Redesigning a Nanobody Against a Gordonia Lipoprotein Domain

The binder covers a patch of helices and loops on the Ltp-like helix-turn-helix region of a putative surface-exposed lipoprotein from Gordonia mangrovi. All structures and binding effects here come from computation, not from laboratory measurement.

Target sequence: MMGMSKQGLIRQLSSDAGDGFSVKDATVAVNHIEQQGDVDWNAEAVEAGQAYLDMMGMSRSGLIQQLTSDAGDQFTLEQATYAADQLGV

Starting nanobody: EVQLVESGGGLVQAGDSLRLSCTASGRLDSRHLVAWFRQAPGKEREFVSVILWGVGNTDYADSVRGRFSISADSAKNTVYLQMNSLKPEDTAVYYCAVMDARTGGRASDPSSADHWGQGTQVTVSS

In silico complex, binder last:
Amino acid sequence: MMGMSKQGLIRQLSSDAGDGFSVKDATVAVNHIEQQGDVDWNAEAVEAGQAYLDMMGMSRSGLIQQLTSDAGDQFTLEQATYAADQLGV
Amino acid sequence: EVQLVESGGGLVQAGDSLRLSCTASGRLDSRHLVAWFRQAPGKEREFVSVILWGVGNTDYADSVRGRFSISADSAKNTVYLQMNSLKPEDTAVYYCAVMDARTGGRASDPSSADHWGQGTQVTVSS
Repeated sequence: MMGMSKQGLIRQLSSDAGDGFSVKDATVAVNHIEQQGDVDWNAEAVEAGQAYLDMMGMSRSGLIQQLTSDAGDQFTLEQATYAADQLGV
Repeated sequence: EVQLVESGGGLVQAGDSLRLSCTASGRLDSRHLVAWFRQAPGKEREFVSVILWGVGNTDYADSVRGRFSISADSAKNTVYLQMNSLKPEDTAVYYCAVMDARTGGRASDPSSADHWGQGTQVTVSS
């Protein structure tokens, strides 16, 4: 699940198009992965941001909006800002 | 699987405006892009414009920048191409295409498209 936010992963695991877990069970599973140190949300944000920049030109504010919005990837503002900084935008 | 249907093409005069629509039948997510390409007789498909599904970041080919505008209505699963100040050079079949940012291609490259619409003819007379 490369390039996914915490909320994005919960959504994917609990959707009919995804793995079909309940929201509660998906949240528990993702919290467990987080507690184990098995995911780095900042690294996920960078990976997602790089994928968008490879596809098309994008401003810093456009990238941050895509990464944070409910209609987009639902990263936190801190995570999206980190990604924009790392990617040089 | 996503299927795409274009509409809105027609015959117009130079200087006129026209709006194309591209409606997707499948679910799009924030990693999808929808692009417009066009193909004039005897030429290869060329990139026109792209919009990133989600918050709607856009990009344009230099030949149409400032004249064409791409937008999306996520509730209708539809992308629009507003074409202003049309020129005879804009005459082509216009195709929409869906792409996935996870594949790592460029939106301007036709090989990045997963699915294509059937196309809609735009003819601009002088």

The patch includes the target's hydrophobic Tyr52, Met55, Met56 and Met58, its polar Gln65 and Gln66, and its acidic Asp73. All three of the nanobody's binding loops, CDR1 to CDR3, reach it. Numbering is sequential along each chain, with no antibody scheme applied. Each mutant is compared with the parent sequence, meaning the best design so far.

1. This mutant has leucine in place of Gly54 (CDR2), which grazes target Gln66 and Ala71, and proline in place of Ala107 (CDR3), whose backbone hydrogen-bonds to that of target Met55. Does it bind more tightly than the parent sequence? Result: No, far less tightly, by prediction. Pro107 rests against Met55, but the backbone bond is gone. Proline lacks an amide hydrogen to donate, making it the likelier culprit.

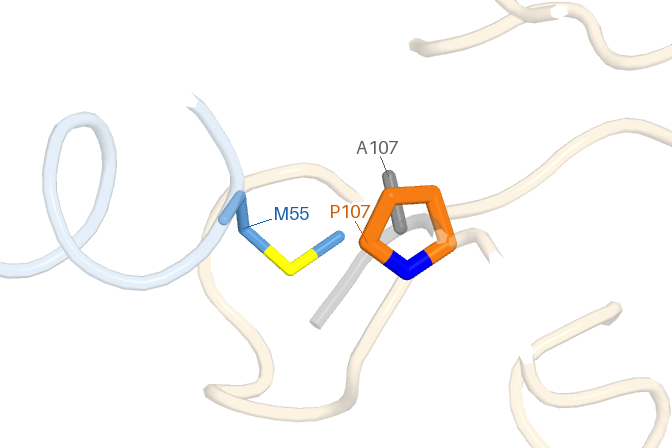
Proline in place of Ala107 beside target Met55, with the old side chain gray, the new one orange and target residues blue. Dashes in these pictures mark polar contacts in a single prediction; the discussion ignores those that don't recur across predictions.

2. Leucine in place of Gly54 now comes with aspartate in place of Thr58 (CDR2), which brushes target Met56 and Gly57. Can you tell whether this improves or worsens binding? Result: It improves predicted binding, and both changes enter the parent sequence. Neither new side chain does more than skim the target. Binder Leu52 gains contact with target Met56 while binder Leu33 loses it, so the contacts offer no clear explanation.

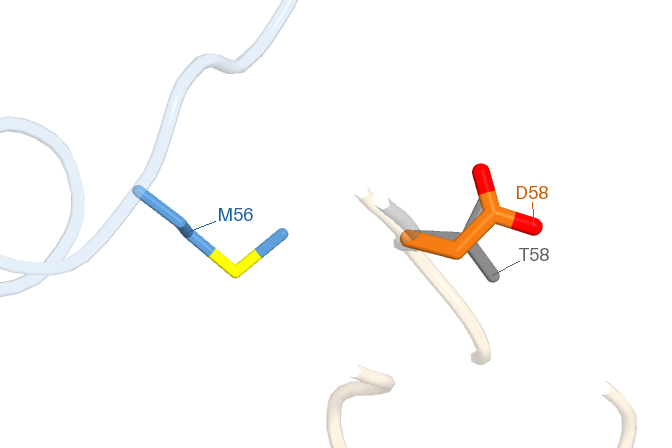
Aspartate in place of Thr58, with target Met56.

3. Serine goes in place of Asp59 (CDR2), which hydrogen-bonds to the backbone of target Gly57, and tryptophan in place of Ala107, the backbone partner of target Met55. Is the pair beneficial, detrimental or neutral? Result: Strongly detrimental in the prediction. No reliable bound arrangement emerges. Tryptophan may be too bulky here, or serine may fail to replace aspartate's bond.

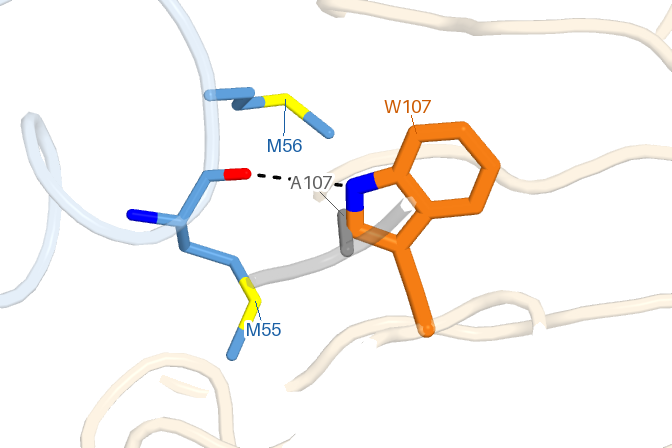
Tryptophan in place of Ala107, with target Met55 and Met56.

4. Take proline in place of Leu33 (CDR1), which lies against target Met55, and histidine in place of Gly104 (CDR3), which only grazes it. Is binding tighter? Result: No, it is predicted to be weaker. Pro33 touches target Met55 and Met56, while His104 meets target Gln50, Ala51 and Asp54, hydrogen-bonding to the last. However, binder Arg31 loses its salt bridge to target Asp73, and binder Asn57 leaves target Gly62. The new contacts may come at the price of a shifted fit.

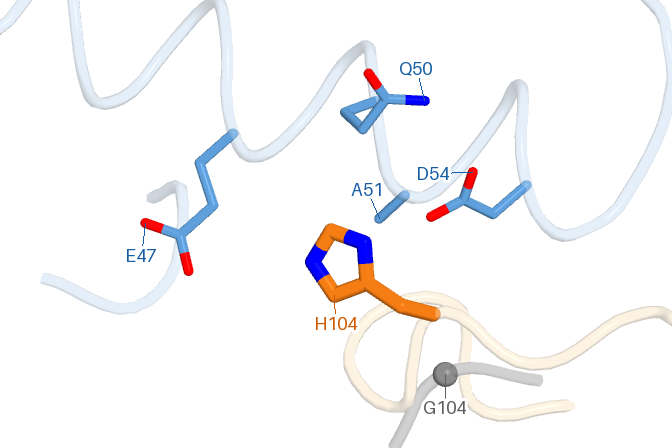
Histidine in place of Gly104, with target Gln50, Ala51 and Asp54.

5. Arg31 (CDR1) hydrogen-bonds to the backbone of target Gly3 and forms a salt bridge with target Asp73. Does proline in place of Arg31 improve or worsen binding? Result: It worsens modelled binding. Pro31 leans on target Met2 but makes neither polar contact. A short, uncharged ring probably cannot stand in for arginine's long reach and hydrogen-bonding tip.

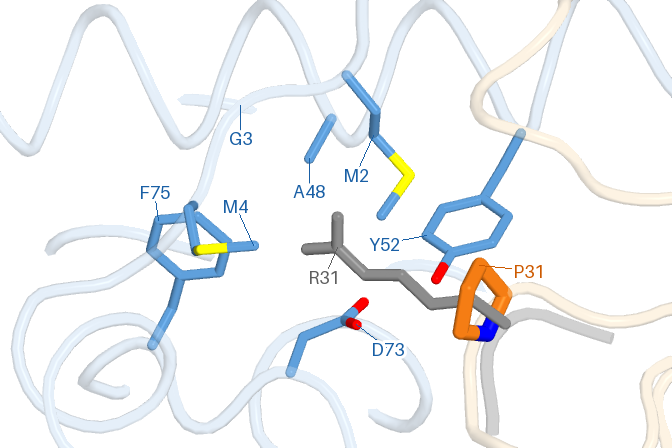
Proline in place of Arg31, with target Met2, Gly3, Tyr52 and Asp73.

6. Threonine returns in place of binder Asp58, which skims target Met56 and Gly57, and phenylalanine goes in place of Met99 (CDR3), which presses on target Met55. Beneficial, detrimental or neutral? Result: Beneficial, as computed, and both changes are kept. Phe99 still contacts Met55, binder Leu33 regains target Met56, and binder Ser30 bonds to the backbone of target Ala71. Aromatic rings pair well with methionine, so Phe99 is a plausible cause, though it is not tested alone.

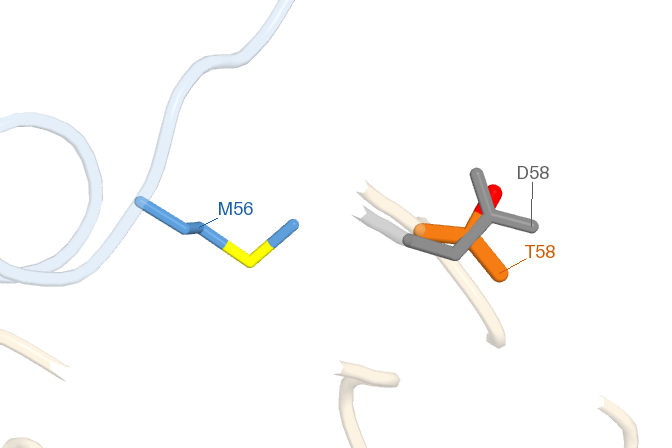
Threonine in place of Asp58, with target Met56.

7. Consider valine in place of Ala107, which shares a backbone hydrogen bond with target Met55. Does this mutant bind more tightly? Result: No, about as tightly in the prediction, so alanine stays. Val107 preserves the bond and adds side-chain contact with Met55. The backbone bond seems to matter more here than a little extra hydrophobic surface.

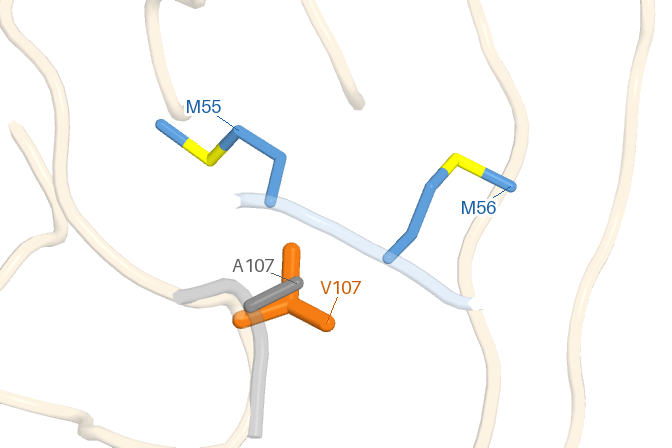
Valine in place of Ala107, with target Met55 and Met56.

8. Glutamine goes in place of Arg31, which contacts target Met2, Gly3 and Asp73, and arginine in place of Leu33, which sits on target Met55 and Met56. Does binding improve or worsen? Result: It is predicted to worsen greatly, and the nanobody finds no convincing placement. A charge pushed against methionines is probably costly, and glutamine cannot form a salt bridge, but the two effects cannot be separated.

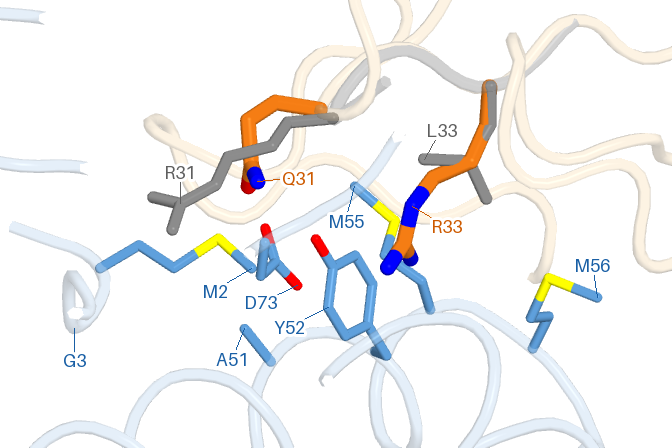
Glutamine in place of Arg31 and arginine in place of Leu33, laid onto the parent's pose, with target Met2, Met55, Met56 and Asp73.

9. Glycine returns in place of binder Leu54, which grazes target Ala71, and arginine goes in place of Thr103 (CDR3), which has no lasting target contact. Which label fits: beneficial, detrimental or neutral? Result: Neutral by prediction, and the parent sequence stands. Gly54 brushes target Gln66 and Ala71, while Arg103 finds no regular partner. Both positions appear peripheral.

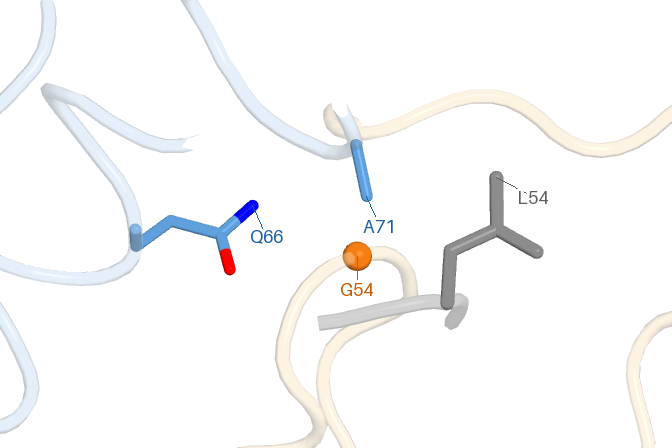
Glycine in place of Leu54, with target Gln66 and Ala71.

10. Try valine in place of Ser30 (CDR1), which hydrogen-bonds to target Gln66 and Ala71, with serine in place of Val55 (CDR2), which lies across target Gln65, Gln66 and Ala71. Is binding tighter? Result: No, it is expected to be much weaker. Val30 keeps the backbone bond to Gln66 and touches target Gly72, but loses the Ala71 bond. Ser55 bonds to Gln66 yet gives up Gln65 and Ala71. The binder likely needs a polar side chain at 30, a nonpolar one at 55, or both.

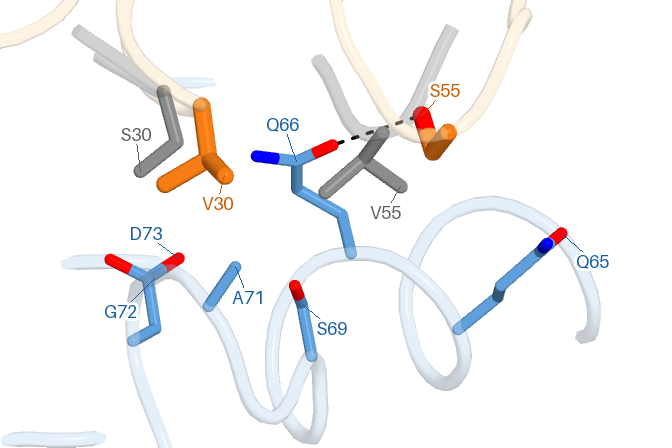
Valine in place of Ser30 and serine in place of Val55, with target Gln65, Gln66, Ala71 and Gly72.

11. Here lysine is in place of Arg31, the partner of target Met2, Gly3 and Asp73, and alanine in place of Gly105 (CDR3), which skims target Asp54 and Met55. Does that improve or worsen binding? Result: It worsens computed binding. Lys31 retains Met2 and the Asp73 salt bridge but loses the Gly3 hydrogen bond, while Ala105 stays marginal. Charge alone may not replace arginine, or the CDR3 loop may need glycine's flexibility.

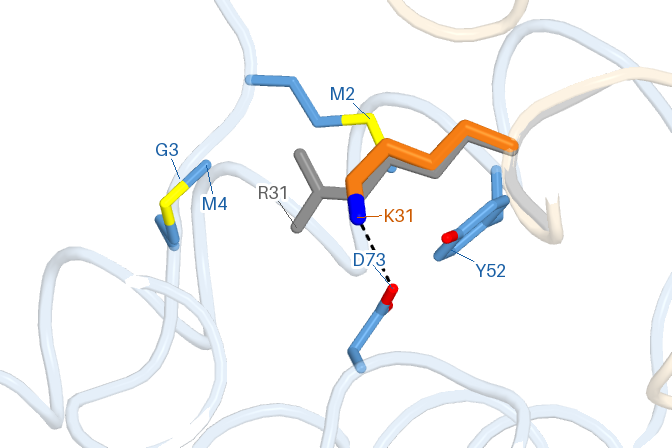
Lysine in place of Arg31, with target Met2, Gly3 and Asp73.

12. Gly104 of the binder only just reaches target Met55. Would you call leucine in place of Gly104 beneficial, detrimental or neutral? Result: Neutral in the model, so glycine remains. Leu104 makes no consistent target contact, which suggests its hydrophobic side chain has nothing to bury against.

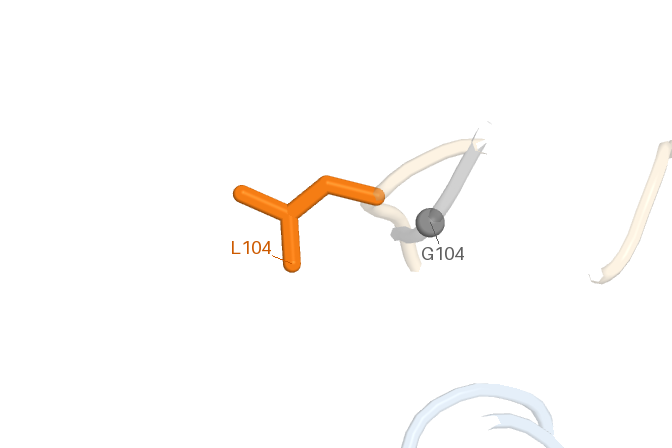
Leucine in place of Gly104, with no target residue near enough to draw.

13. Ala101 (CDR3) nestles against target Met2 and Tyr52. With tyrosine in place of Ala101, does the nanobody bind more tightly? Result: No, far less tightly, according to the prediction. No dependable complex forms. This single change suggests that the space fits a methyl group but not a large ring.

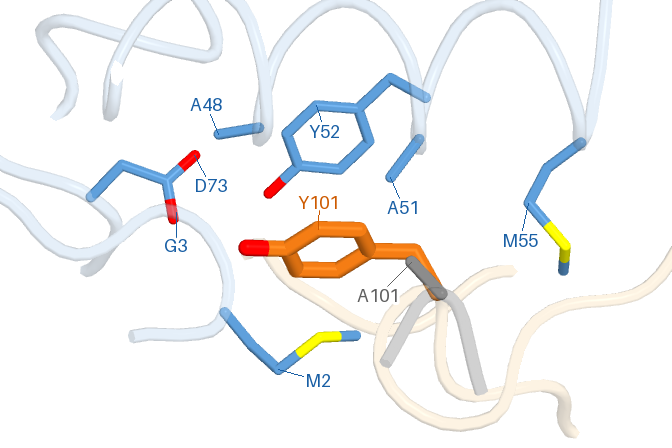
Tyrosine in place of Ala101, with target Met2, Ala51, Tyr52 and Met55.

14. Threonine goes in place of Gly104 and glycine in place of Ser108, two CDR3 residues that lightly touch target Met55. Does binding improve or worsen? Result: Predicted binding worsens. Thr104 has no steady partner and Gly108 still grazes Met55. The contacts do not explain the drop, though loop shape or flexibility might.

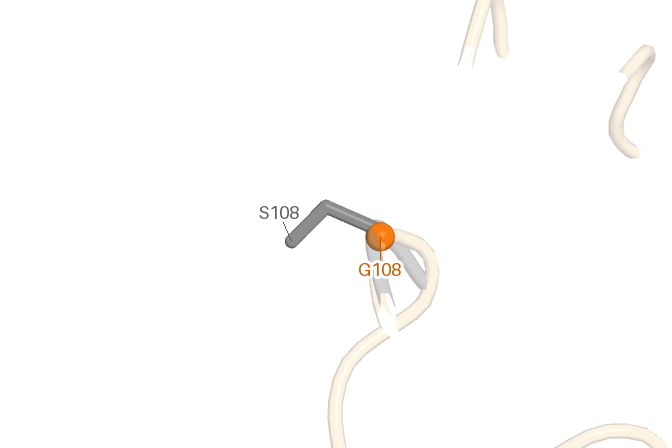
Glycine in place of Ser108, with no target residue near enough to draw.

15. Asn57 (CDR2) rests on target Met58 and Gly62 and hydrogen-bonds to the Gly62 backbone, while binder Gly105 skims target Asp54 and Met55. Is serine in place of Asn57, with alanine in place of Gly105, beneficial, detrimental or neutral? Result: Highly detrimental, as modelled. Ser57 hardly reaches the target, and binder Phe99 loses target Met55. Serine is probably too short for asparagine's role, although Ala105, also present in mutant 11, may contribute.

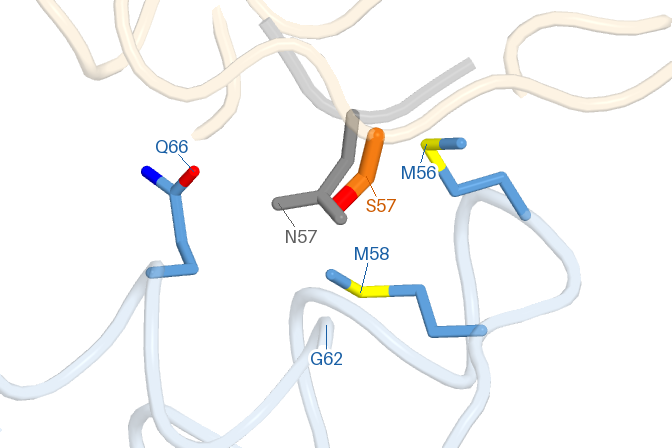
Serine in place of Asn57, with target Met58, Gly62 and Gln66.

16. Binder Ser30 hydrogen-bonds through its backbone to target Gln66 and also bonds to the backbone of target Ala71. Does histidine in place of Ser30 tighten binding? Result: Yes, tighter binding is predicted, and histidine joins the parent sequence. His30 keeps the Gln66 bond, and both lies against and hydrogen-bonds to target Gly72 and Asp73. Binder Asn57 gains a bond to Gln66, while Arg31 loses its salt bridge. A ring that both packs and hydrogen-bonds seems to outweigh that loss.

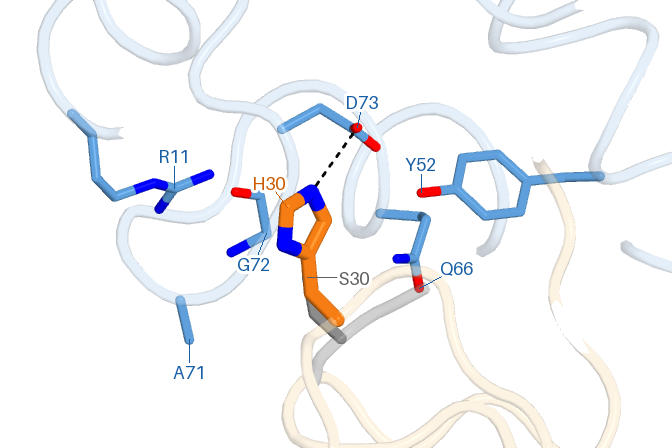
Histidine in place of Ser30, with target Gln66, Ala71, Gly72 and Asp73.

17. Asparagine goes in place of Leu33, which covers target Met55 and Met56, and aspartate in place of Leu54, which grazes target Ala71. Does this improve or worsen binding? Result: It sharply worsens predicted binding. The binder's Asp54 hydrogen-bonds to target Ser69 and Gly72, but Asn33 loses Met56, Phe99 loses Met55, and His30 loses its bond to target Gln66. A polar residue probably suits the methionines poorly, and the new aspartate may disturb CDR1.

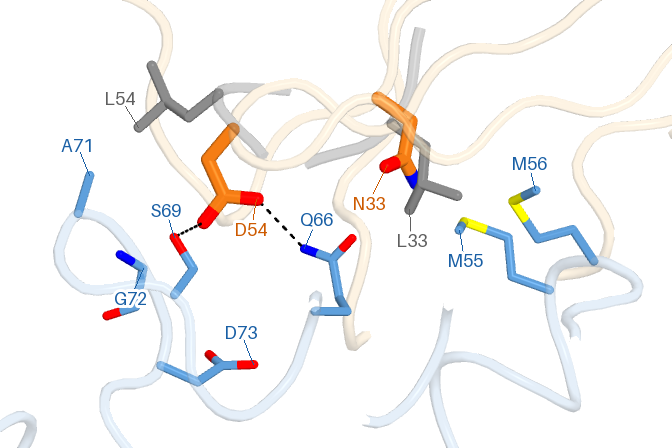
Aspartate in place of Leu54 and asparagine in place of Leu33, with target Met55, Met56, Ser69 and Gly72.

The best design overall is mutant 16, with histidine in place of Ser30, leucine in place of Gly54 and phenylalanine in place of Met99. Its interface is modelled with confidence, and it is predicted to bind far better than the starting nanobody.

Final nanobody: EVQLVESGGGLVQAGDSLRLSCTASGRLDHRHLVAWFRQAPGKEREFVSVILWLVGNTDYADSVRGRFSISADSAKNTVYLQMNSLKPEDTAVYYCAVFDARTGGRASDPSSADHWGQGTQVTVSS

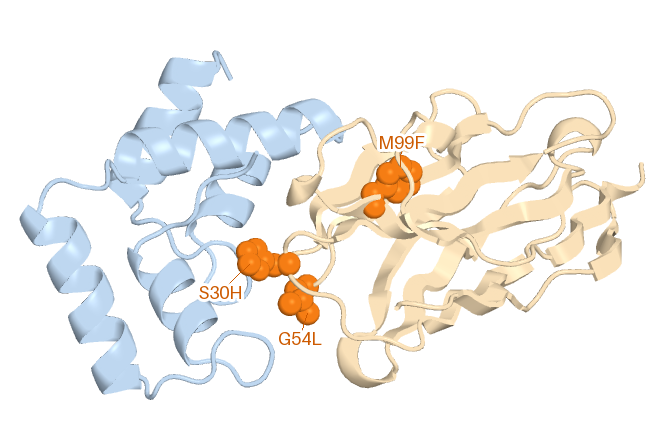
The whole final complex, target pale blue and binder pale orange, with side chains that differ from the start as orange spheres.

The predictions favor hydrophobic cover for the target's Met55 and Met56, supplied by binder Leu33, Val50, Leu52 and Phe99. Around target Gly62, Gln66 and Asp73, they favor polar side chains with enough reach, namely binder Asn57 and His30, alongside nonpolar Val55. Binder Asp59 bonds to target Gly57, and arginine remains the preferred residue at binder position 31, even without its salt bridge. Position 101 appears to need a small side chain, and position 107 a modest one that preserves the backbone bond to target Met55.

They argue against a large ring at 101 and, less certainly because those changes come in pairs, against proline or tryptophan at 107, polar or charged residues at 33, and serine at 55 or 57. Larger side chains at the peripheral positions 103 and 104 bring no predicted gain.